Designing a minibinder against a Bradyrhizobium niftali ester cyclase

The target, an ester cyclase from Bradyrhizobium niftali: MTSAHQLALNEEIVRELYTCIQANRADRFEALVSTEHVDHSNGRHGPAGFAAAVANLHNAYSNFRIELETVVAADDLVVIQWHETGLHTGQFFNLKPTNQPFEARGLNMYRLAHGKIVDSWIAVDPKTFRAQQLAQATLRDAT

The starting minibinder: SKKEKKAKKAKEKHMKKLWKEAKEGDLDIDEAMKWFKDLFRVSRGVPGSSEKYIRFFNFIQFMFRLASDDGFDDDFFFDFDFDFD

The site is a largely hydrophobic face of the target's strands, including V72, L77, V79, L107, M109, W121 and A123. Around it lie an acidic loop (D75, D76) and a short helix (P126 to R130). The binder lays its second and third helices across this face. All structures and outcomes here are computed, and none is measured in a laboratory. Each candidate applies one or more swaps to the baseline, the best design so far.

1. Y53K is predicted to bind more tightly. On the binder's third helix, Y53 rests against target L77. Lysine keeps that contact and adds a salt bridge to target D75, probably suiting this border between a greasy strand and an acidic loop. K53 enters the baseline.

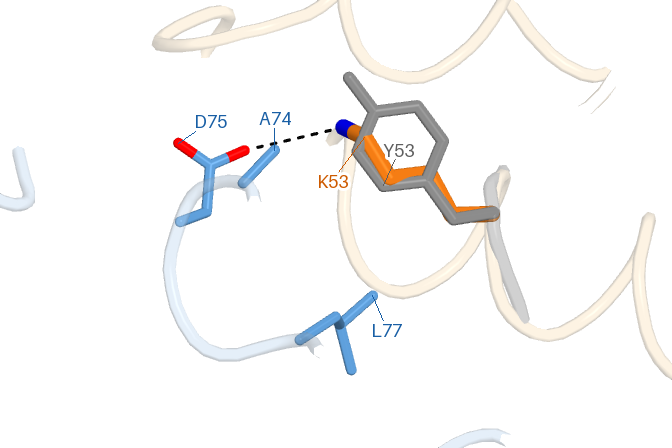
Y53K beside target A74, D75 and L77, with the old side chain gray, the new one orange and target residues blue. In every panel, a dashed line is a polar contact in that particular model; some don't hold up in repeat predictions, and the text doesn't count them.

2. I29N/D30W/I54Y is predicted to bind much more weakly. No reliable binding arrangement emerges. In the baseline, binder I29 lies on target R105, G106 and L107, D30 pairs with target R105 and Q81, and I54 meets target M109 and W121. Added polarity, lost charge or extra bulk could each be responsible.

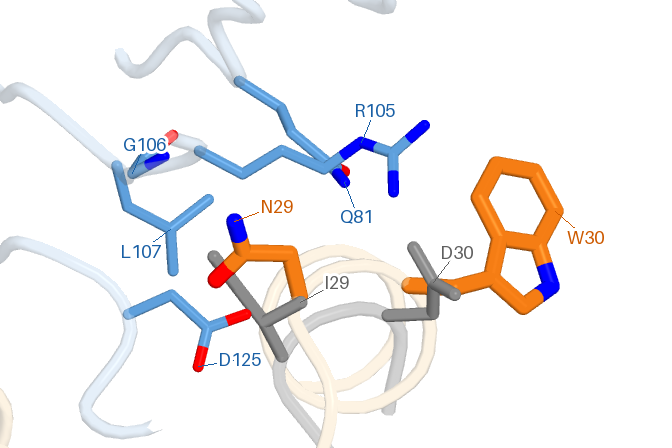
I29N and D30W with target Q81, R105, G106, L107 and D125.

3. For R44E/E51M/F57Y, the prediction is much weaker binding. The model cannot place the binder with confidence. Binder R44 had touched target L7, while E51 had no lasting partner. F57 sits centrally, against target L107, M109 and W121, where a hydroxyl may be hard to bury, though the swaps cannot be separated.

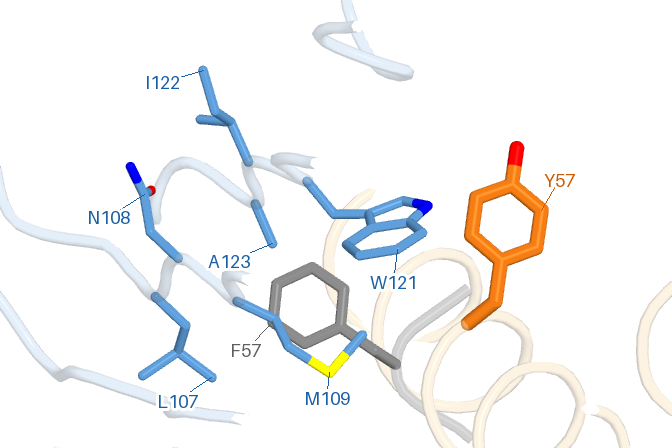
F57Y, laid onto the earlier design's pose, with target L107 to M109 and W121 to A123.

4. K53R/F57V/F64L is predicted to bind far more weakly. Again the complex is ill-defined. Arginine preserves the charge facing target D75, but the other swaps shrink binder F57 and F64, the latter of which covers target A123 to P126. Lost hydrophobic coverage is a plausible, unproven cause.

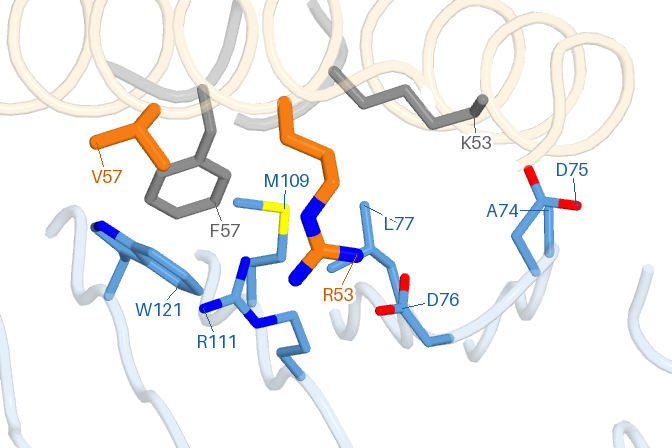
F57V and K53R, laid onto the earlier design's pose, near target A74 to L77, M109, R111 and W121.

5. With F40K, predicted binding is much weaker. Binder F40, on the second helix, covers target V72, A73, A74, L77 and V79. With lysine there, no dependable placement is found, suggesting that this nonpolar patch rejects a charge.

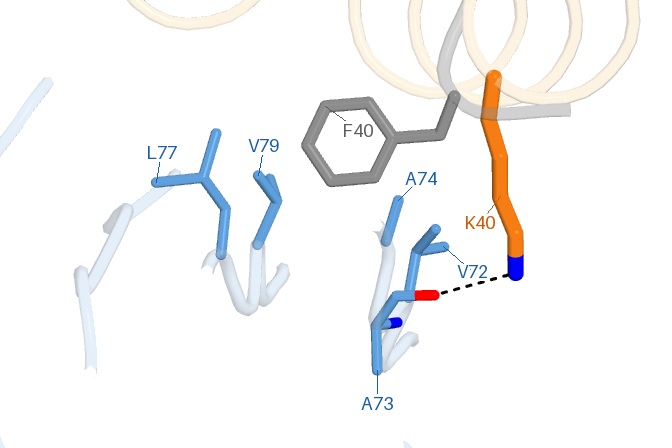
F40K with target V72, A73, A74, L77 and V79.

6. A32V/F40V/R44K is predicted to bind more tightly. Binder V32 meets target L107 more fully than alanine does, V40 keeps only target A74, and K44 gives up target L7. Meanwhile binder S50 gains a backbone hydrogen bond to target D75, and K53 reaches target A74. A smaller hydrophobe at 40 may let the acidic loop settle against the binder, but no swap is isolated. All three are carried forward.

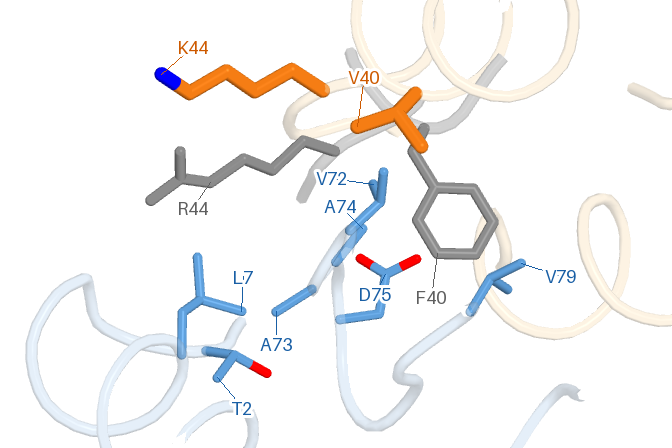
F40V and R44K near target T2, L7, V72 to D75 and V79.

7. G48P weakens predicted binding. Binder G48, in the loop before the third helix, has no regular partner, and proline only grazes target D75. Neighboring S49 and S50 lose their hydrogen bonds to that aspartate, perhaps because proline restricts the loop's shape.

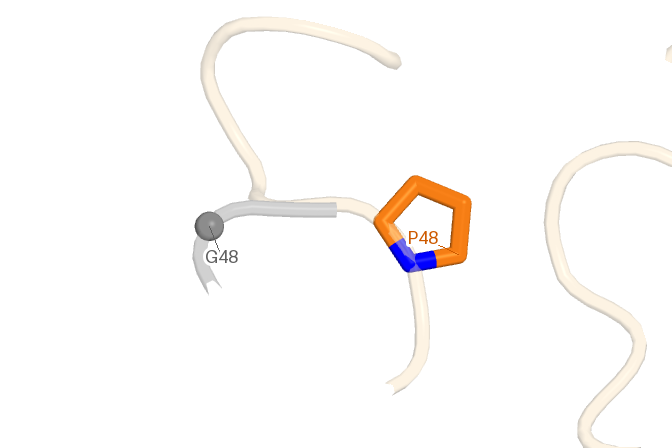
G48P, with the old binder laid onto the new pose and no target residue close enough to draw.

8. S49D is predicted to bind much more weakly. Binder S49 hydrogen-bonds to target D75, whereas aspartate finds no stable contact. The binder shifts, with S50 leaving target D75 and S68 leaving target F129. Repulsion from the acidic loop is the likely explanation.

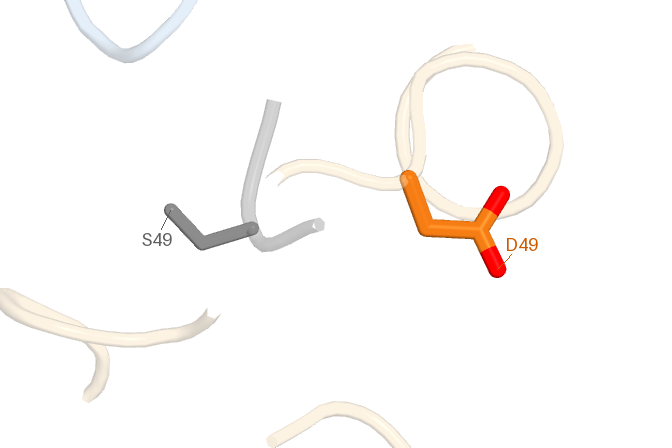
S49D, with the old binder laid onto the new pose and no target residue close enough to draw.

9. D30W/K37W/F57Q gives far weaker predicted binding. The binder has no convincing position. The swaps remove the D30 side chain that pairs with target R105, add bulk over target V72, and put an amide where binder F57 fills the hydrophobic center. Any of these could disrupt the fit.

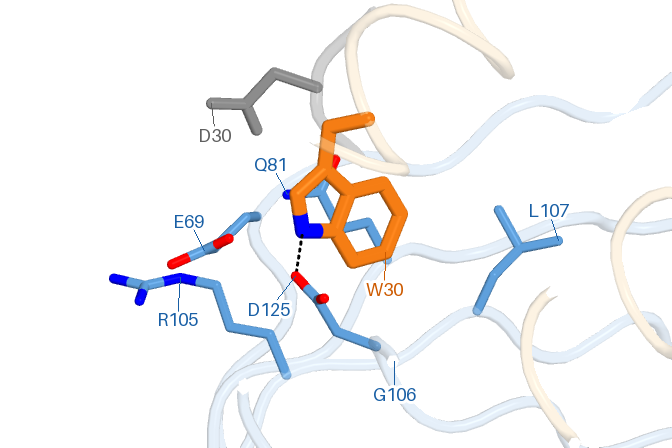
D30W with target E69, Q81, R105 to L107 and D125.

10. V32A/F36Y/S50T is predicted to bind more tightly. Binder A32 draws back from target L107, and Y36 keeps the phenylalanine's contacts with target V72 and V79. T50 hydrogen-bonds to target D75 and touches L77, although the bond to target D76 is gone, as is binder S49's bond to D75. Threonine's hydroxyl and methyl seem suited to this mixed surface, but the gain belongs to the set, which becomes the baseline.

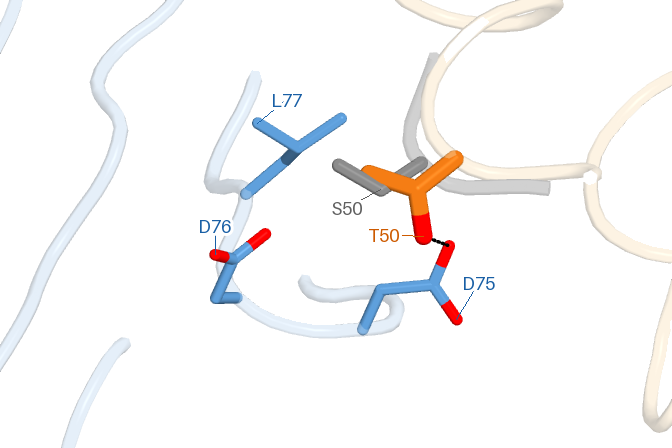
S50T with target D75, D76 and L77.

11. Much weaker binding is predicted for G45S/Q61F/D70T. Binder Q61 hydrogen-bonds to target S41 and the backbone of I122. Phenylalanine can do neither and retains only target A123. The loop positions 45 and 70 have little or no target contact, so Q61F is the leading suspect.

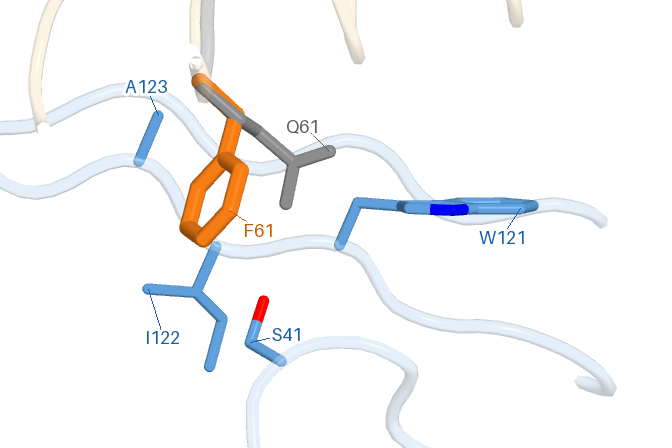
Q61F with target S41, W121, I122 and A123.

12. K53V/A67V/D69L is predicted to bind far more weakly. Binder V53 still touches target L77 but loses A74 and the salt bridge to D75. V67 stays on target P126 without the backbone bond to R130, and position 69 has no steady partner either way. The lost charge pair may matter most.

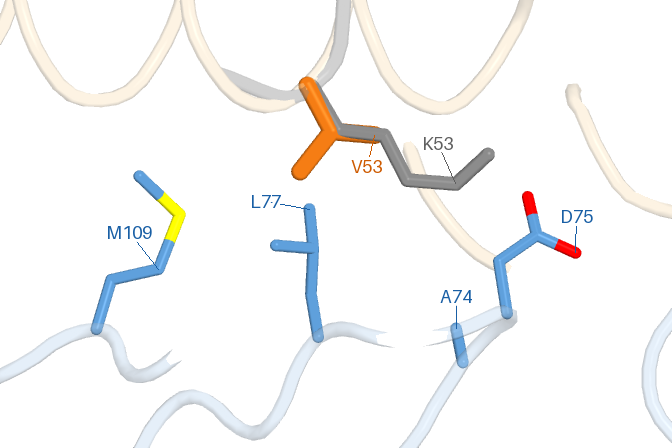
K53V with target A74, D75, L77 and M109.

13. A67V leaves predicted binding about the same. At the end of the binder's third helix, either residue rests on target P126 and makes a backbone hydrogen bond to R130. This points to K53V or D69L as the trouble in the previous candidate. The baseline keeps alanine.

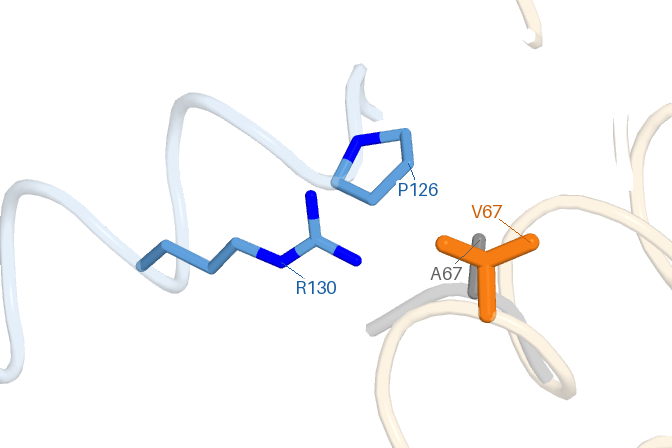
A67V with target P126 and R130.

14. Y36I is predicted to bind more tightly. Binder Y36 spans target V72 and V79, while isoleucine contacts only V79. Binder V40 now reaches target V72, and D70 forms a salt bridge with target R130. A compact aliphatic group may let the second helix seat better. I36 joins the baseline.

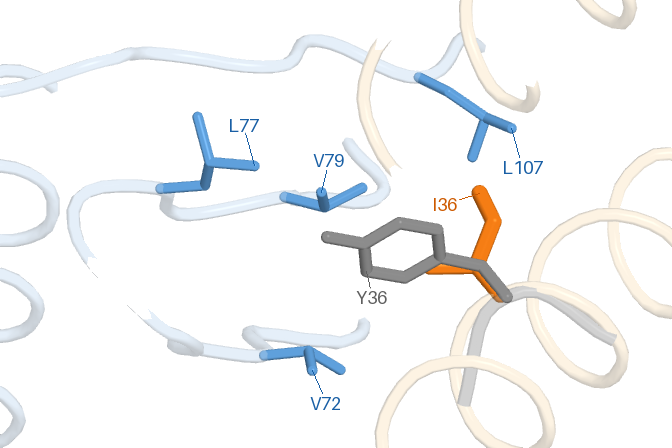
Y36I with target V72, L77, V79 and L107.

15. With H14E/A32V/Q61A, the design is predicted to bind more weakly. Binder position 14 stays clear of the target, and V32 presses on target L107. A61 forfeits the hydrogen bonds to target S41 and I122, and binder D70 parts from target R130. Losing the amide may contribute, but its share is uncertain.

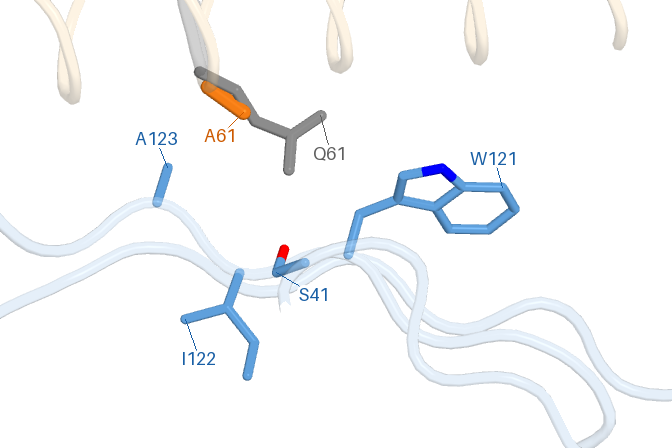
Q61A with target S41, W121, I122 and A123.

16. K53P greatly weakens predicted binding. Proline keeps target L77 but loses A74 and the salt bridge to D75, and binder T50's hydrogen bond to D75 also goes. Besides removing the charge, proline probably distorts the start of the third helix.

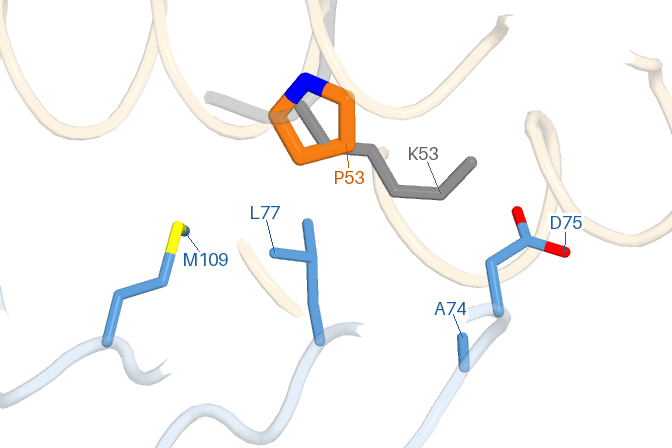
K53P with target A74, D75, L77 and M109.

17. W19K is predicted to bind more weakly. Neither residue, on the binder's first helix, holds a target contact, although the salt bridge from binder D70 to target R130 disappears. The contacts explain little here, and tryptophan may instead support the binder's own fold.

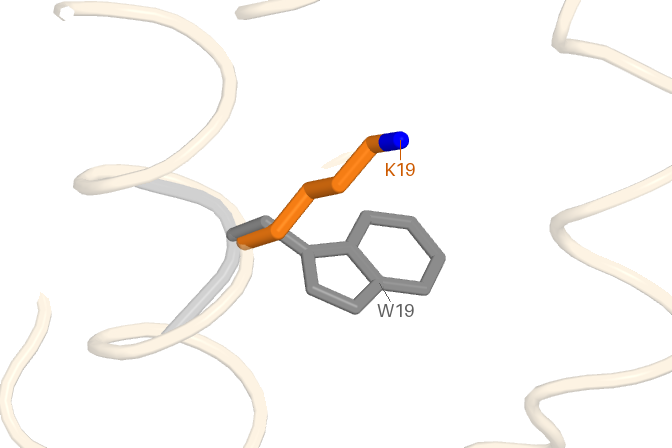
W19K, with no target residue close enough to draw.

18. For A32V, predicted binding is weaker. Valine makes fuller contact with target L107, yet binder F57 loses target V79 and D70 loses target R130. The extra bulk may nudge other contacts apart. This suggests that candidate 6 improves despite its valine at 32, although the surrounding sequence differs.

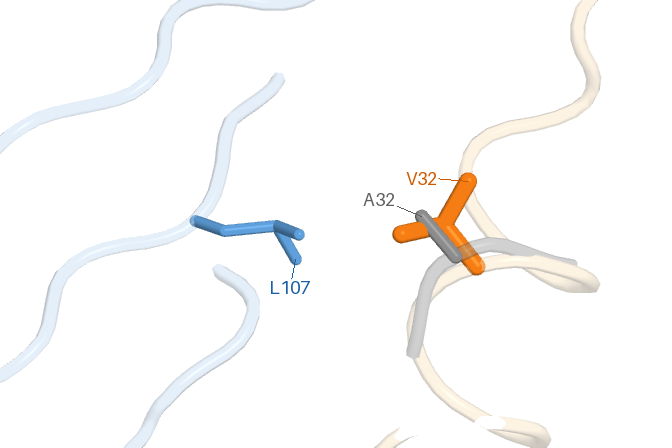
A32V with target L107.

The best design is candidate 14, which differs from the start by F36I/F40V/R44K/S50T/Y53K. It has a confidently modelled interface and is predicted to bind much more tightly than the starting binder.

Its sequence: SKKEKKAKKAKEKHMKKLWKEAKEGDLDIDEAMKWIKDLVRVSKGVPGSTEKKIRFFNFIQFMFRLASDDGFDDDFFFDFDFDFD

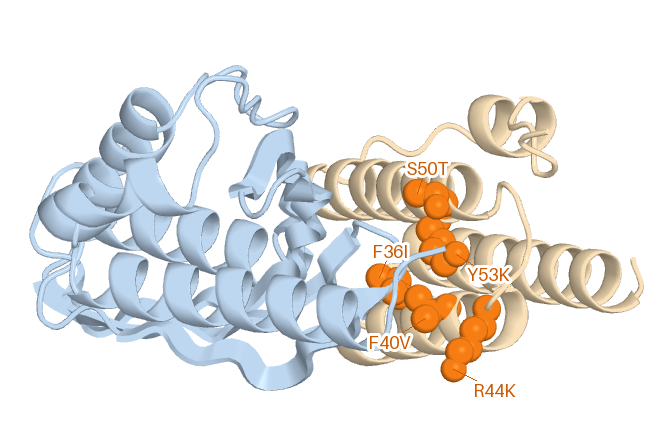
The whole final complex, with the target pale blue, the binder pale orange and side chains that differ from the start as orange spheres.

The predictions favor a hydrophobic center with polar partners at its rim. Binder I29, M33, I54, F57 and F64 cover the target's strands around V79, L107, M109, W121 and A123. Every candidate that alters F57 fares badly, though always alongside other swaps. Over target V72, A74 and V79, compact aliphatic residues at binder 36 and 40 are favored, and alanine is preferred at 32.

At the target's acidic loop, the predictions favor lysine at binder 53 and a small hydroxyl-bearing residue at 50. Elsewhere the best design pairs D30 with target R105, Q61 with target S41 and I122, and D70 with target R130, though none of these is tested alone. The changes to avoid are a charge at binder 40, an acid at 49, proline at 48 or 53, and lysine in place of W19, even though that residue has no steady contact with the target.